The starting design was a 66-residue minibinder against thymidylate kinase from Gammaproteobacteria.

Target sequence: MRELLLAKREEAVDPTAELLMVFAARAQHLAQVIVPALDRGEWVICDRFTDATYAYQGGGRQLDRSLIEQLEKTVQGELRPDKVLLLDLDPEIGLQRAARTGAADRFESEHLAFFHRVRDAYRERAEASPSHYAIVDASQSLGRVQQDLGRELEHLL

Starting binder: DDLIKIIKFIVKYLLKKMKEKGLKPRKFVVINDDGTKDNVDDDNLEDLEFDDDDDDVVIQIFVKKR

Modelled complex:
Amino acid sequence: MRELLLAKREEAVDPTAELLMVFAARAQHLAQVIVPALDRGEWVICDRFTDATYAYQGGGRQLDRSLIEQLEKTVQGELRPDKVLLLDLDPEIGLQRAARTGAADRFESEHLAFFHRVRDAYRERAEASPSHYAIVDASQSLGRVQQDLGRELEHLL
Amino acid sequence: DDLIKIIKFIVKYLLKKMKEKGLKPRKFVVINDDGTKDNVDDDNLEDLEFDDDDDDVVIQIFVKKR
Repeated sequence: MRELLLAKREEAVDPTAELLMVFAARAQHLAQVIVPALDRGEWVICDRFTDATYAYQGGGRQLDRSLIEQLEKTVQGELRPDKVLLLDLDPEIGLQRAARTGAADRFESEHLAFFHRVRDAYRERAEASPSHYAIVDASQSLGRVQQDLGRELEHLL
Repeated sequence: DDLIKIIKFIVKYLLKKMKEKGLKPRKFVVINDDGTKDNVDDDNLEDLEFDDDDDDVVIQIFVKKR
């Protein structure tokens, strides 16, 4: 399903259509990968799930949150991650790091505002459910980030 | 790449702590940004490769049986 969104699109994509395609891909992924793995007693780790949809489509593109909530319930039922680790970074710091790699030209003030809305949406979700979400400061060195991650991971054990 | 290092740390940390608590080591399914998966355990963790993604790093962990 993700391939349909990435490889086979040949037309401009309406934001609502994009949202529906994201959730269609998520439904397929749950049925084929996540749920079977959980049924086997395995743990699943991924870097994107419905929080990214709330952040990017909800916060960034400013789509109606109630629509996202309806699709989440339809596709996932009650299935939610047991832990979400947000590696949080100020978008301006991200821009500074991208400038060192030569990618700074793609950051315009409108893009920066978009990423601030994305970050705000993630942080709102983390603050609403602190038992499930941990915010880790990604401006730190990798070693310090790993130390913070270790403390948060203990809660799963 | 920081994403792959973080995921490897998470799996390694959890496996270490499971062993310390006398629990059987779990197997992990790591899902790439493009939806592909890798089956990961103590034997192949260091061989894990992960497509680099330009996106933010938000790690989702599912444990509960469904």

The binder's helix lay across target Trp43 and the target's C-terminal helix. Its first and third strands paired with target strands around Trp43–Cys46 and Lys83–Leu85, while an acidic binder loop sat near target Asp47 and Arg48. All structures and outcomes here were computed, and none was tested experimentally. Each trial was compared with the best design so far, called the reference.

## Trial 1: Ile10→Val + Asp56→Ile

Binder Ile10 rested on target Leu153, and Asp56 hydrogen-bonded to target Tyr56 and Tyr122. Predicted affinity was essentially unaltered, so the reference stayed. Val10 still reached Leu153, while Ile56 met target Val118, Arg119 and Tyr122, perhaps trading polar contacts for comparable nonpolar ones.

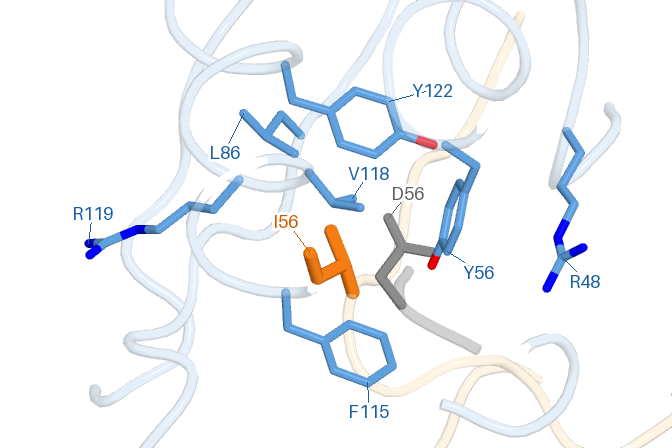
Asp56→Ile near target Tyr56, Val118, Arg119 and Tyr122, with the old side chain gray, the new one orange and target residues blue. Each close-up shows one of several predicted models, with close polar atoms joined by dashes; the discussion ignores those that don't recur across predictions.

## Trial 2: Asp52→Leu

Asp52, in the binder's acidic loop, had no consistent partner. The substitution boosted predicted affinity and was carried forward. Leu52 only grazed target Asp47, so the benefit may have come from removing a negative charge near that carboxylate.

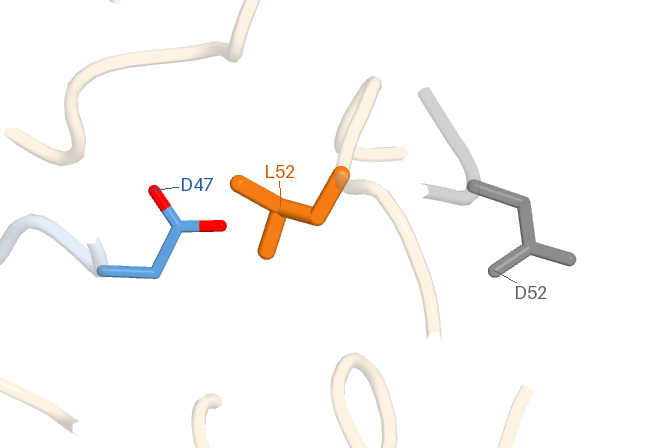
Asp52→Leu beside target Asp47.

## Trial 3: Tyr13→Gly + Met18→Ser

On the binder helix, Tyr13 lay against target Gly150, Leu153 and Glu154, making two hydrogen bonds, and Met18 covered target Trp43 and Leu157. In silico, the pair lowered affinity sharply and was dropped. Gly13 made no lasting contact and Ser18 merely brushed Leu157. Lost burial probably hurt, and glycine may also have weakened the helix.

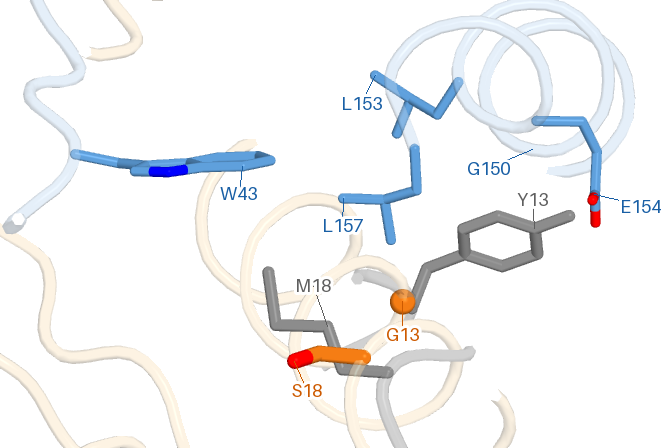
Tyr13→Gly + Met18→Ser facing target Trp43, Gly150, Leu153, Glu154 and Leu157.

## Trial 4: Lys27→Arg

Lys27, in the binder's first strand, paired with target Trp43 through its backbone. The variant's predicted binding was judged about equivalent, and it was not kept. Arg27 preserved the pairing and added a salt bridge to target Glu42, possibly too exposed to matter.

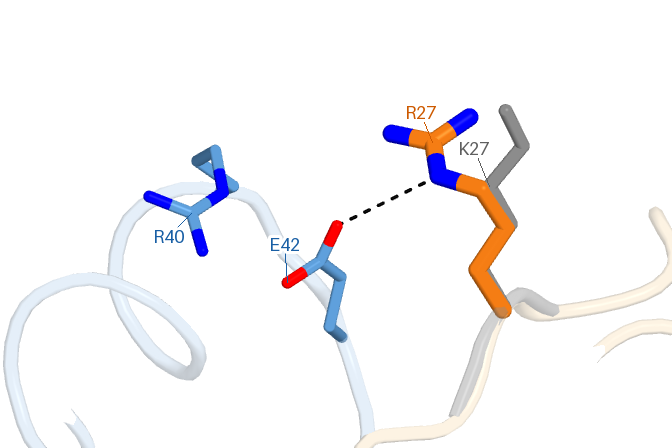
Lys27→Arg near target Arg40 and Glu42.

## Trial 5: Phe62→Arg

Phe62, in the binder's third strand, sat among target Leu38, Val44, Phe49, Leu79, Arg80 and Pro81. The modeled complex was destabilized, and Phe62 stayed. Arg62 kept its backbone pairing but packed against only Leu38, Phe49 and Pro81. This largely hydrophobic pocket probably suited an aromatic ring better than a charge.

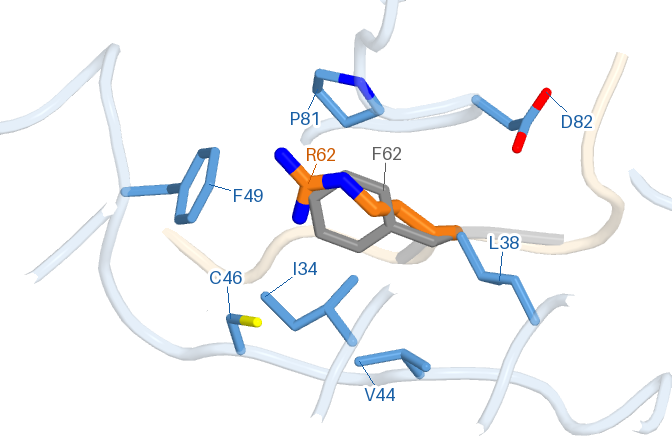
Phe62→Arg among target Leu38, Val44, Phe49 and Pro81.

## Trial 6: Lys64→Pro

Binder Lys64, just past the third strand, had only glancing contact with target Leu38 and Asp82. Predicted affinity improved, and the variant became the reference. Pro64 nestled against target Leu38, Gly41, Glu42 and Trp43, and binder Ile61 also reached Trp43. The compact ring likely added packing while stiffening the tail.

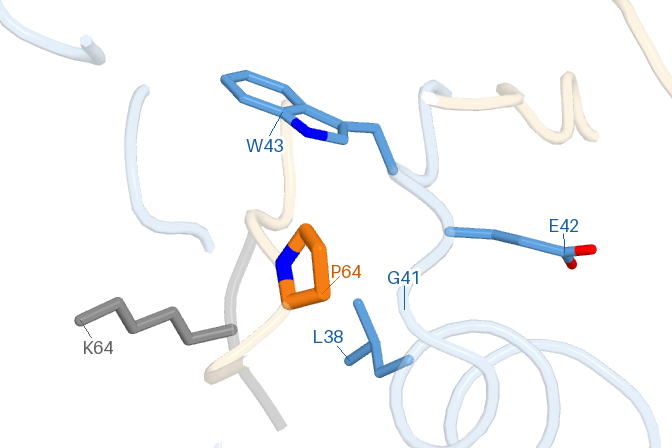
Lys64→Pro by target Leu38, Gly41, Glu42 and Trp43.

## Trial 7: Asp53→Glu

Binder Asp53 formed a salt bridge from the loop to target Arg48. The substitution left predicted affinity about level and was not adopted. Glu53 touched target Arg2 instead, suggesting that this particular bridge was dispensable.

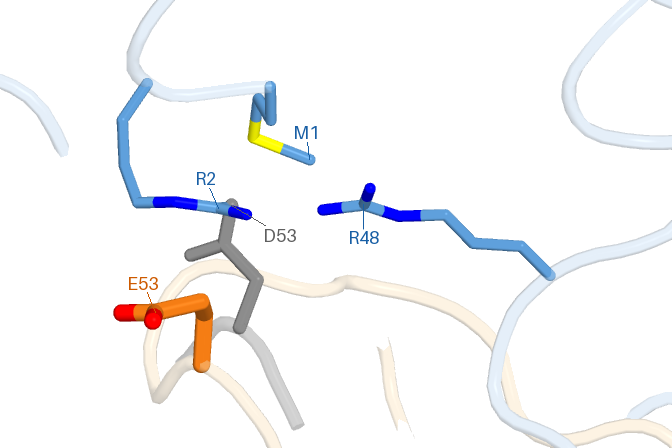
Asp53→Glu near target Arg2 and Arg48.

## Trial 8: Asp33→Ser + Val58→Thr

Binder loop residue Asp33 sat near the like-charged target Asp47, and third-strand Val58 contacted target Val84, Leu86 and Tyr122. In silico, the pair raised affinity, and both were carried forward. Ser33 hydrogen-bonded to Asp47, while Thr58 kept valine's contacts and bonded to the Asp47 backbone. Relieved repulsion and new hydrogen bonds were plausible causes, though neither substitution was tested alone.

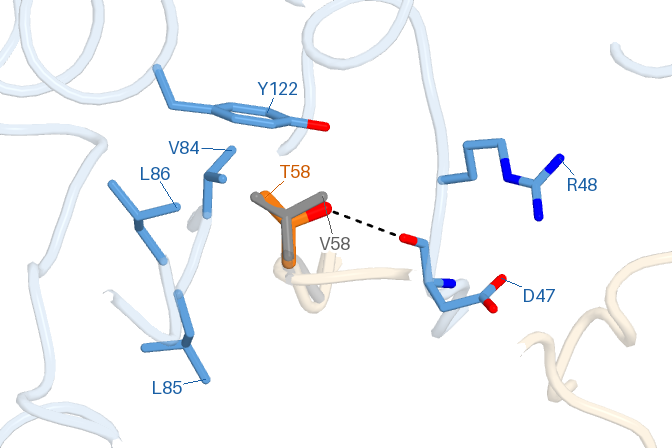
Val58→Thr among target Asp47, Val84, Leu86 and Tyr122.

## Trial 9: Val30→Leu + Asp55→Glu

Binder Val30, in the first strand, skimmed target Ile45, and loop residue Asp55 skimmed target Tyr56. Predicted binding was judged worse, so the reference held. Leu30 engaged Ile45 and Glu55 remained peripheral, but binder Ile7 lost Ile45 and Ser33 lost its hydrogen bond. Leucine may have displaced a useful neighbor.

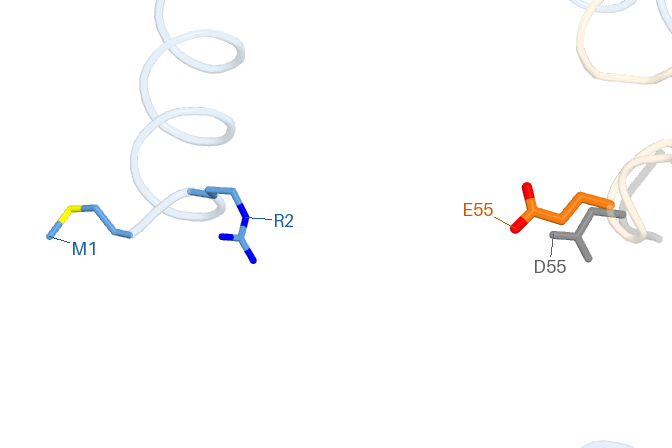
Asp55→Glu near target Met1 and Arg2.

## Trial 10: Asn32→Asp

Asn32, in the binder's first strand, made no persistent target contact. The modeled complex was strongly destabilized, and the substitution was discarded. Asp32 lightly touched target Asp47, while binder Gly35 and Lys37 lost target His29 and Val33, respectively. Charge repulsion may have shifted this whole segment.

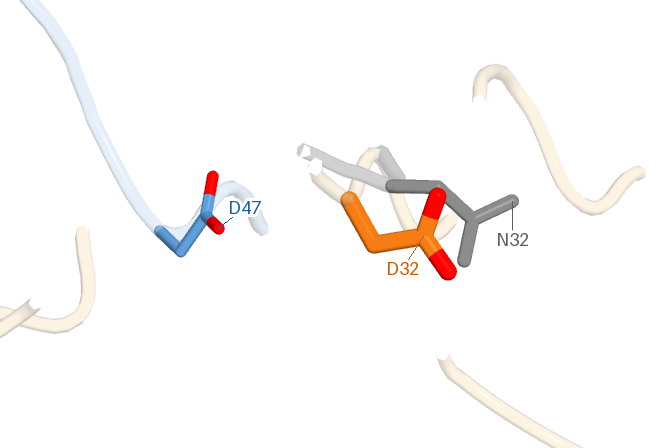
Asn32→Asp beside target Asp47.

## Trial 11: Val29→Leu + Asp56→Ile

First-strand Val29 contacted target Ala37 and Glu42, and binder Asp56 now lay against target Asp47 and bridged to Arg48. Predicted affinity was compromised, so neither was kept. Leu29 retained its strand pairing but shifted to target Val44, and Ile56 hardly reached Arg48. Ile56 had been tolerated in trial 1, casting suspicion on Leu29, although the background had since changed.

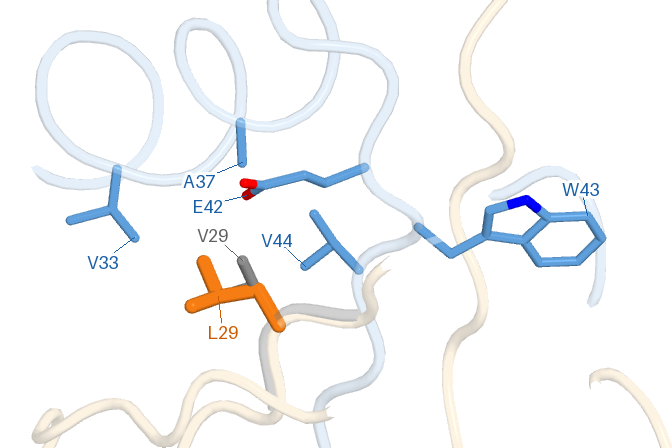
Val29→Leu near target Ala37, Glu42 and Val44.

## Trial 12: Phe9→Trp + Phe28→Lys

Binder Phe9, on the helix, leaned on target Gln146 and Leu149, while first-strand Phe28 covered target Trp43 and Ile45. The pair severely compromised predicted affinity and was dropped. Trp9 kept its partners and added target Gly150, but Lys28 scarcely reached Trp43 or Ile45. Uncovering that hydrophobic patch seemed the likelier cause.

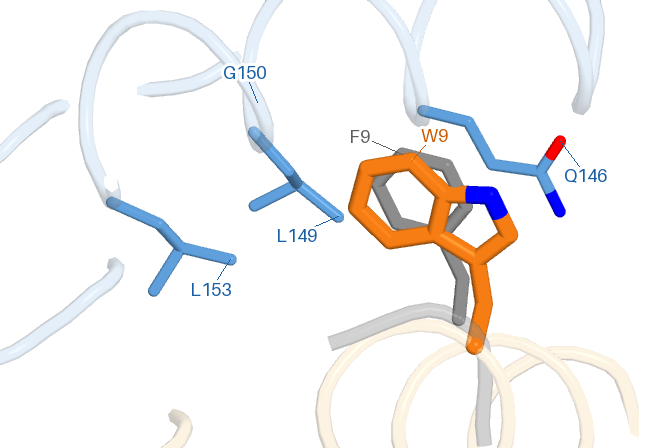
Phe9→Trp against target Gln146, Leu149 and Gly150.

## Trial 13: Arg26→Lys + Phe28→Lys

Binder loop residue Arg26 hydrogen-bonded to the target Gly41 backbone and lay on Trp43, which Phe28 also covered along with Ile45. In silico, affinity fell steeply, and the reference stood. Lys26 had no stable contact, and Lys28 packed against target Glu42 instead. Two large losses sharing Lys28 implicated that substitution without isolating it.

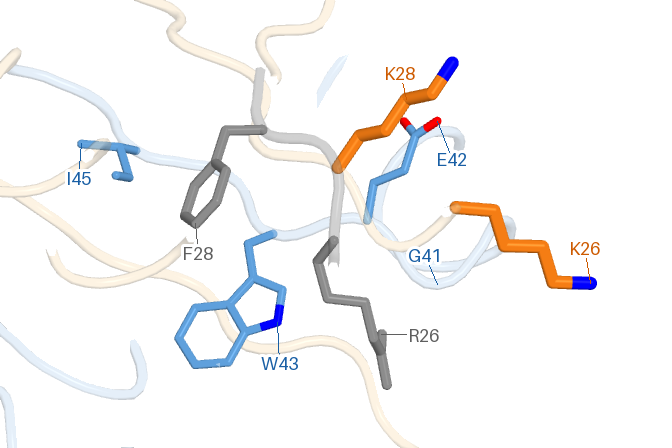
Arg26→Lys + Phe28→Lys near target Gly41, Glu42, Trp43 and Ile45.

## Trial 14: Asp56→Gly + Ile59→Leu

Binder Asp56 bridged to target Arg48, and third-strand Ile59 rested on target Leu85 and Leu87. Predicted binding was judged worse, and the pair was set aside. Gly56 lost its contacts, Leu59 traded Leu87 for target Asp47, and binder Ser33 lost its hydrogen bond. A looser loop or leucine's weaker strand preference could have been responsible.

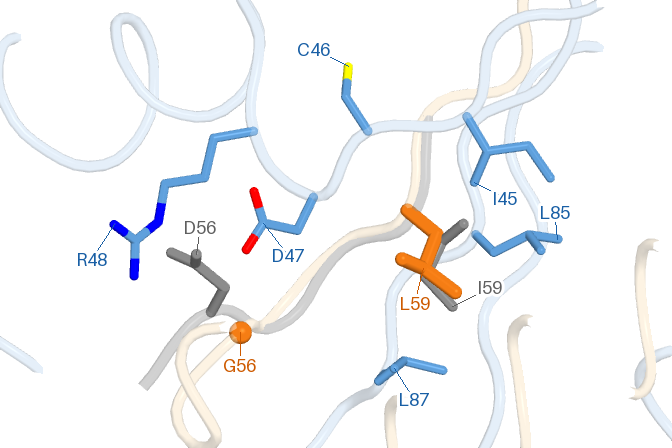
Asp56→Gly + Ile59→Leu near target Asp47, Arg48, Leu85 and Leu87.

## Trial 15: Gln60→Asn

Third-strand Gln60 paired with target Cys46 and also touched Arg48, Phe49, Pro81 and Val84. The modeled complex was largely unaffected, and Gln60 stayed. The shorter Asn60 lost Arg48 and Val84 but added a hydrogen bond to the Cys46 backbone, which may have compensated.

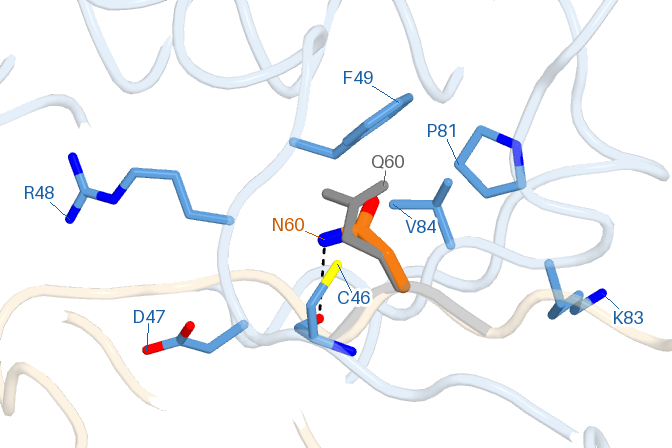
Gln60→Asn among target Cys46, Arg48, Phe49, Pro81 and Val84.

## Trial 16: Leu14→Ile + Ile61→Val

Binder Leu14, on the helix, touched target Trp43 and Leu157, and third-strand Ile61 touched target Trp43 and Leu156. Predicted affinity was roughly unaltered, leaving the reference in place. Ile14 kept both partners, while Val61 lost Leu156 but retained Trp43 and its strand pairing. Modest changes in aliphatic shape seemed acceptable here.

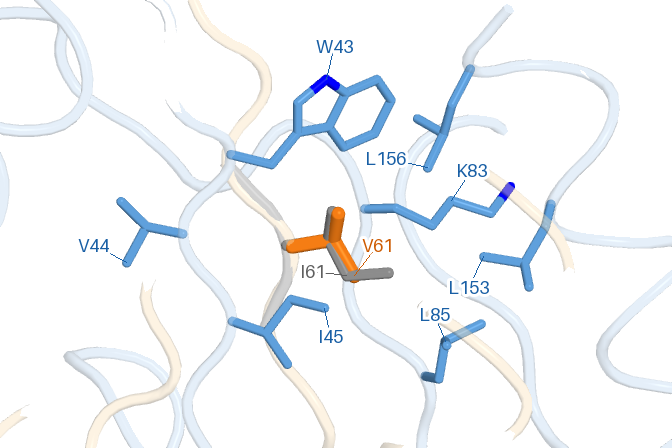
Ile61→Val near target Trp43, Lys83 and Leu156.

## Trial 17: Ile7→Gln + Phe62→Tyr

Binder Ile7 reached from the helix to target Ile45, and Phe62 occupied the pocket around target Val44 and Phe49. The pair greatly reduced predicted affinity and was not kept. Gln7 nearly lost Ile45, and Tyr62 stayed in the pocket but lost Phe49. Both brought polar groups to hydrophobic sites, so either could have contributed.

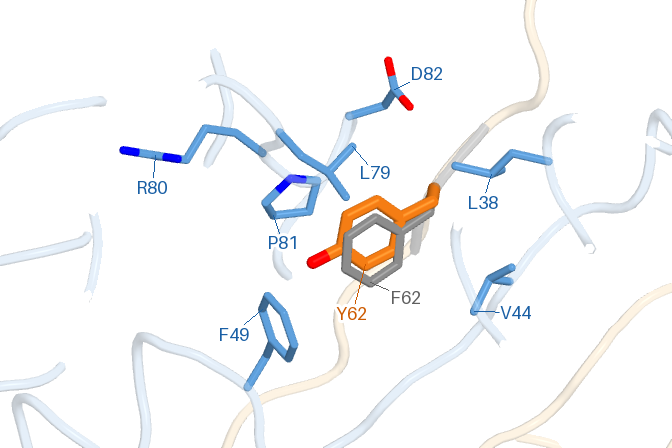
Phe62→Tyr among target Leu38, Val44, Phe49, Leu79 and Pro81.

## What the predictions favor

The best design came from trial 8 and carried Asp33→Ser + Asp52→Leu + Val58→Thr + Lys64→Pro. Its predicted binding was far better than the starting design's, with a confidently modeled interface.

Final binder: DDLIKIIKFIVKYLLKKMKEKGLKPRKFVVINSDGTKDNVDDDNLEDLEFDLDDDDVTIQIFVPKR

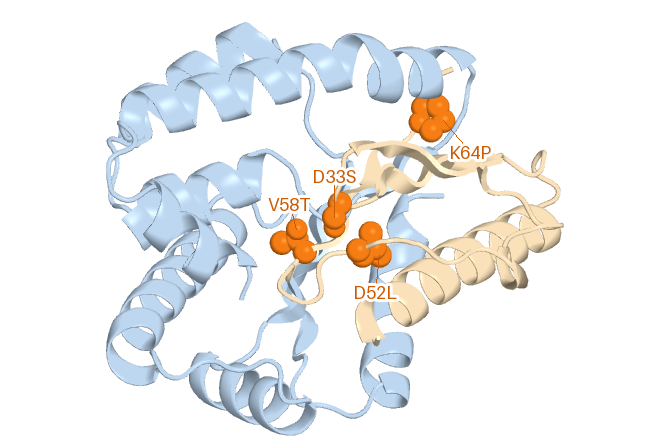
The final complex, with the target pale blue, the binder pale orange and substituted side chains as orange spheres.

The predictions favored two paired binder strands backed by hydrophobic packing: Phe62 in the pocket around target Phe49, Phe28 and Ile7 over the target's Trp43–Ile45 patch, Tyr13 and Met18 along the target's last helix, and Pro64 against target Leu38 and Trp43. Support for Ile7, Tyr13, Met18 and Phe28 came only from paired substitutions.

Near target Asp47, the models preferred uncharged binder residues: Asn32, Leu52 and the hydrogen-bonding Ser33 and Thr58. Conservative swaps at binder positions 10, 14, 27, 53, 60 and 61 made little predicted difference. The predictions argued against extra negative charge near Asp47, polar groups at the hydrophobic anchors and, more tentatively, leucine in place of the β-branched residues at binder positions 29, 30 and 59.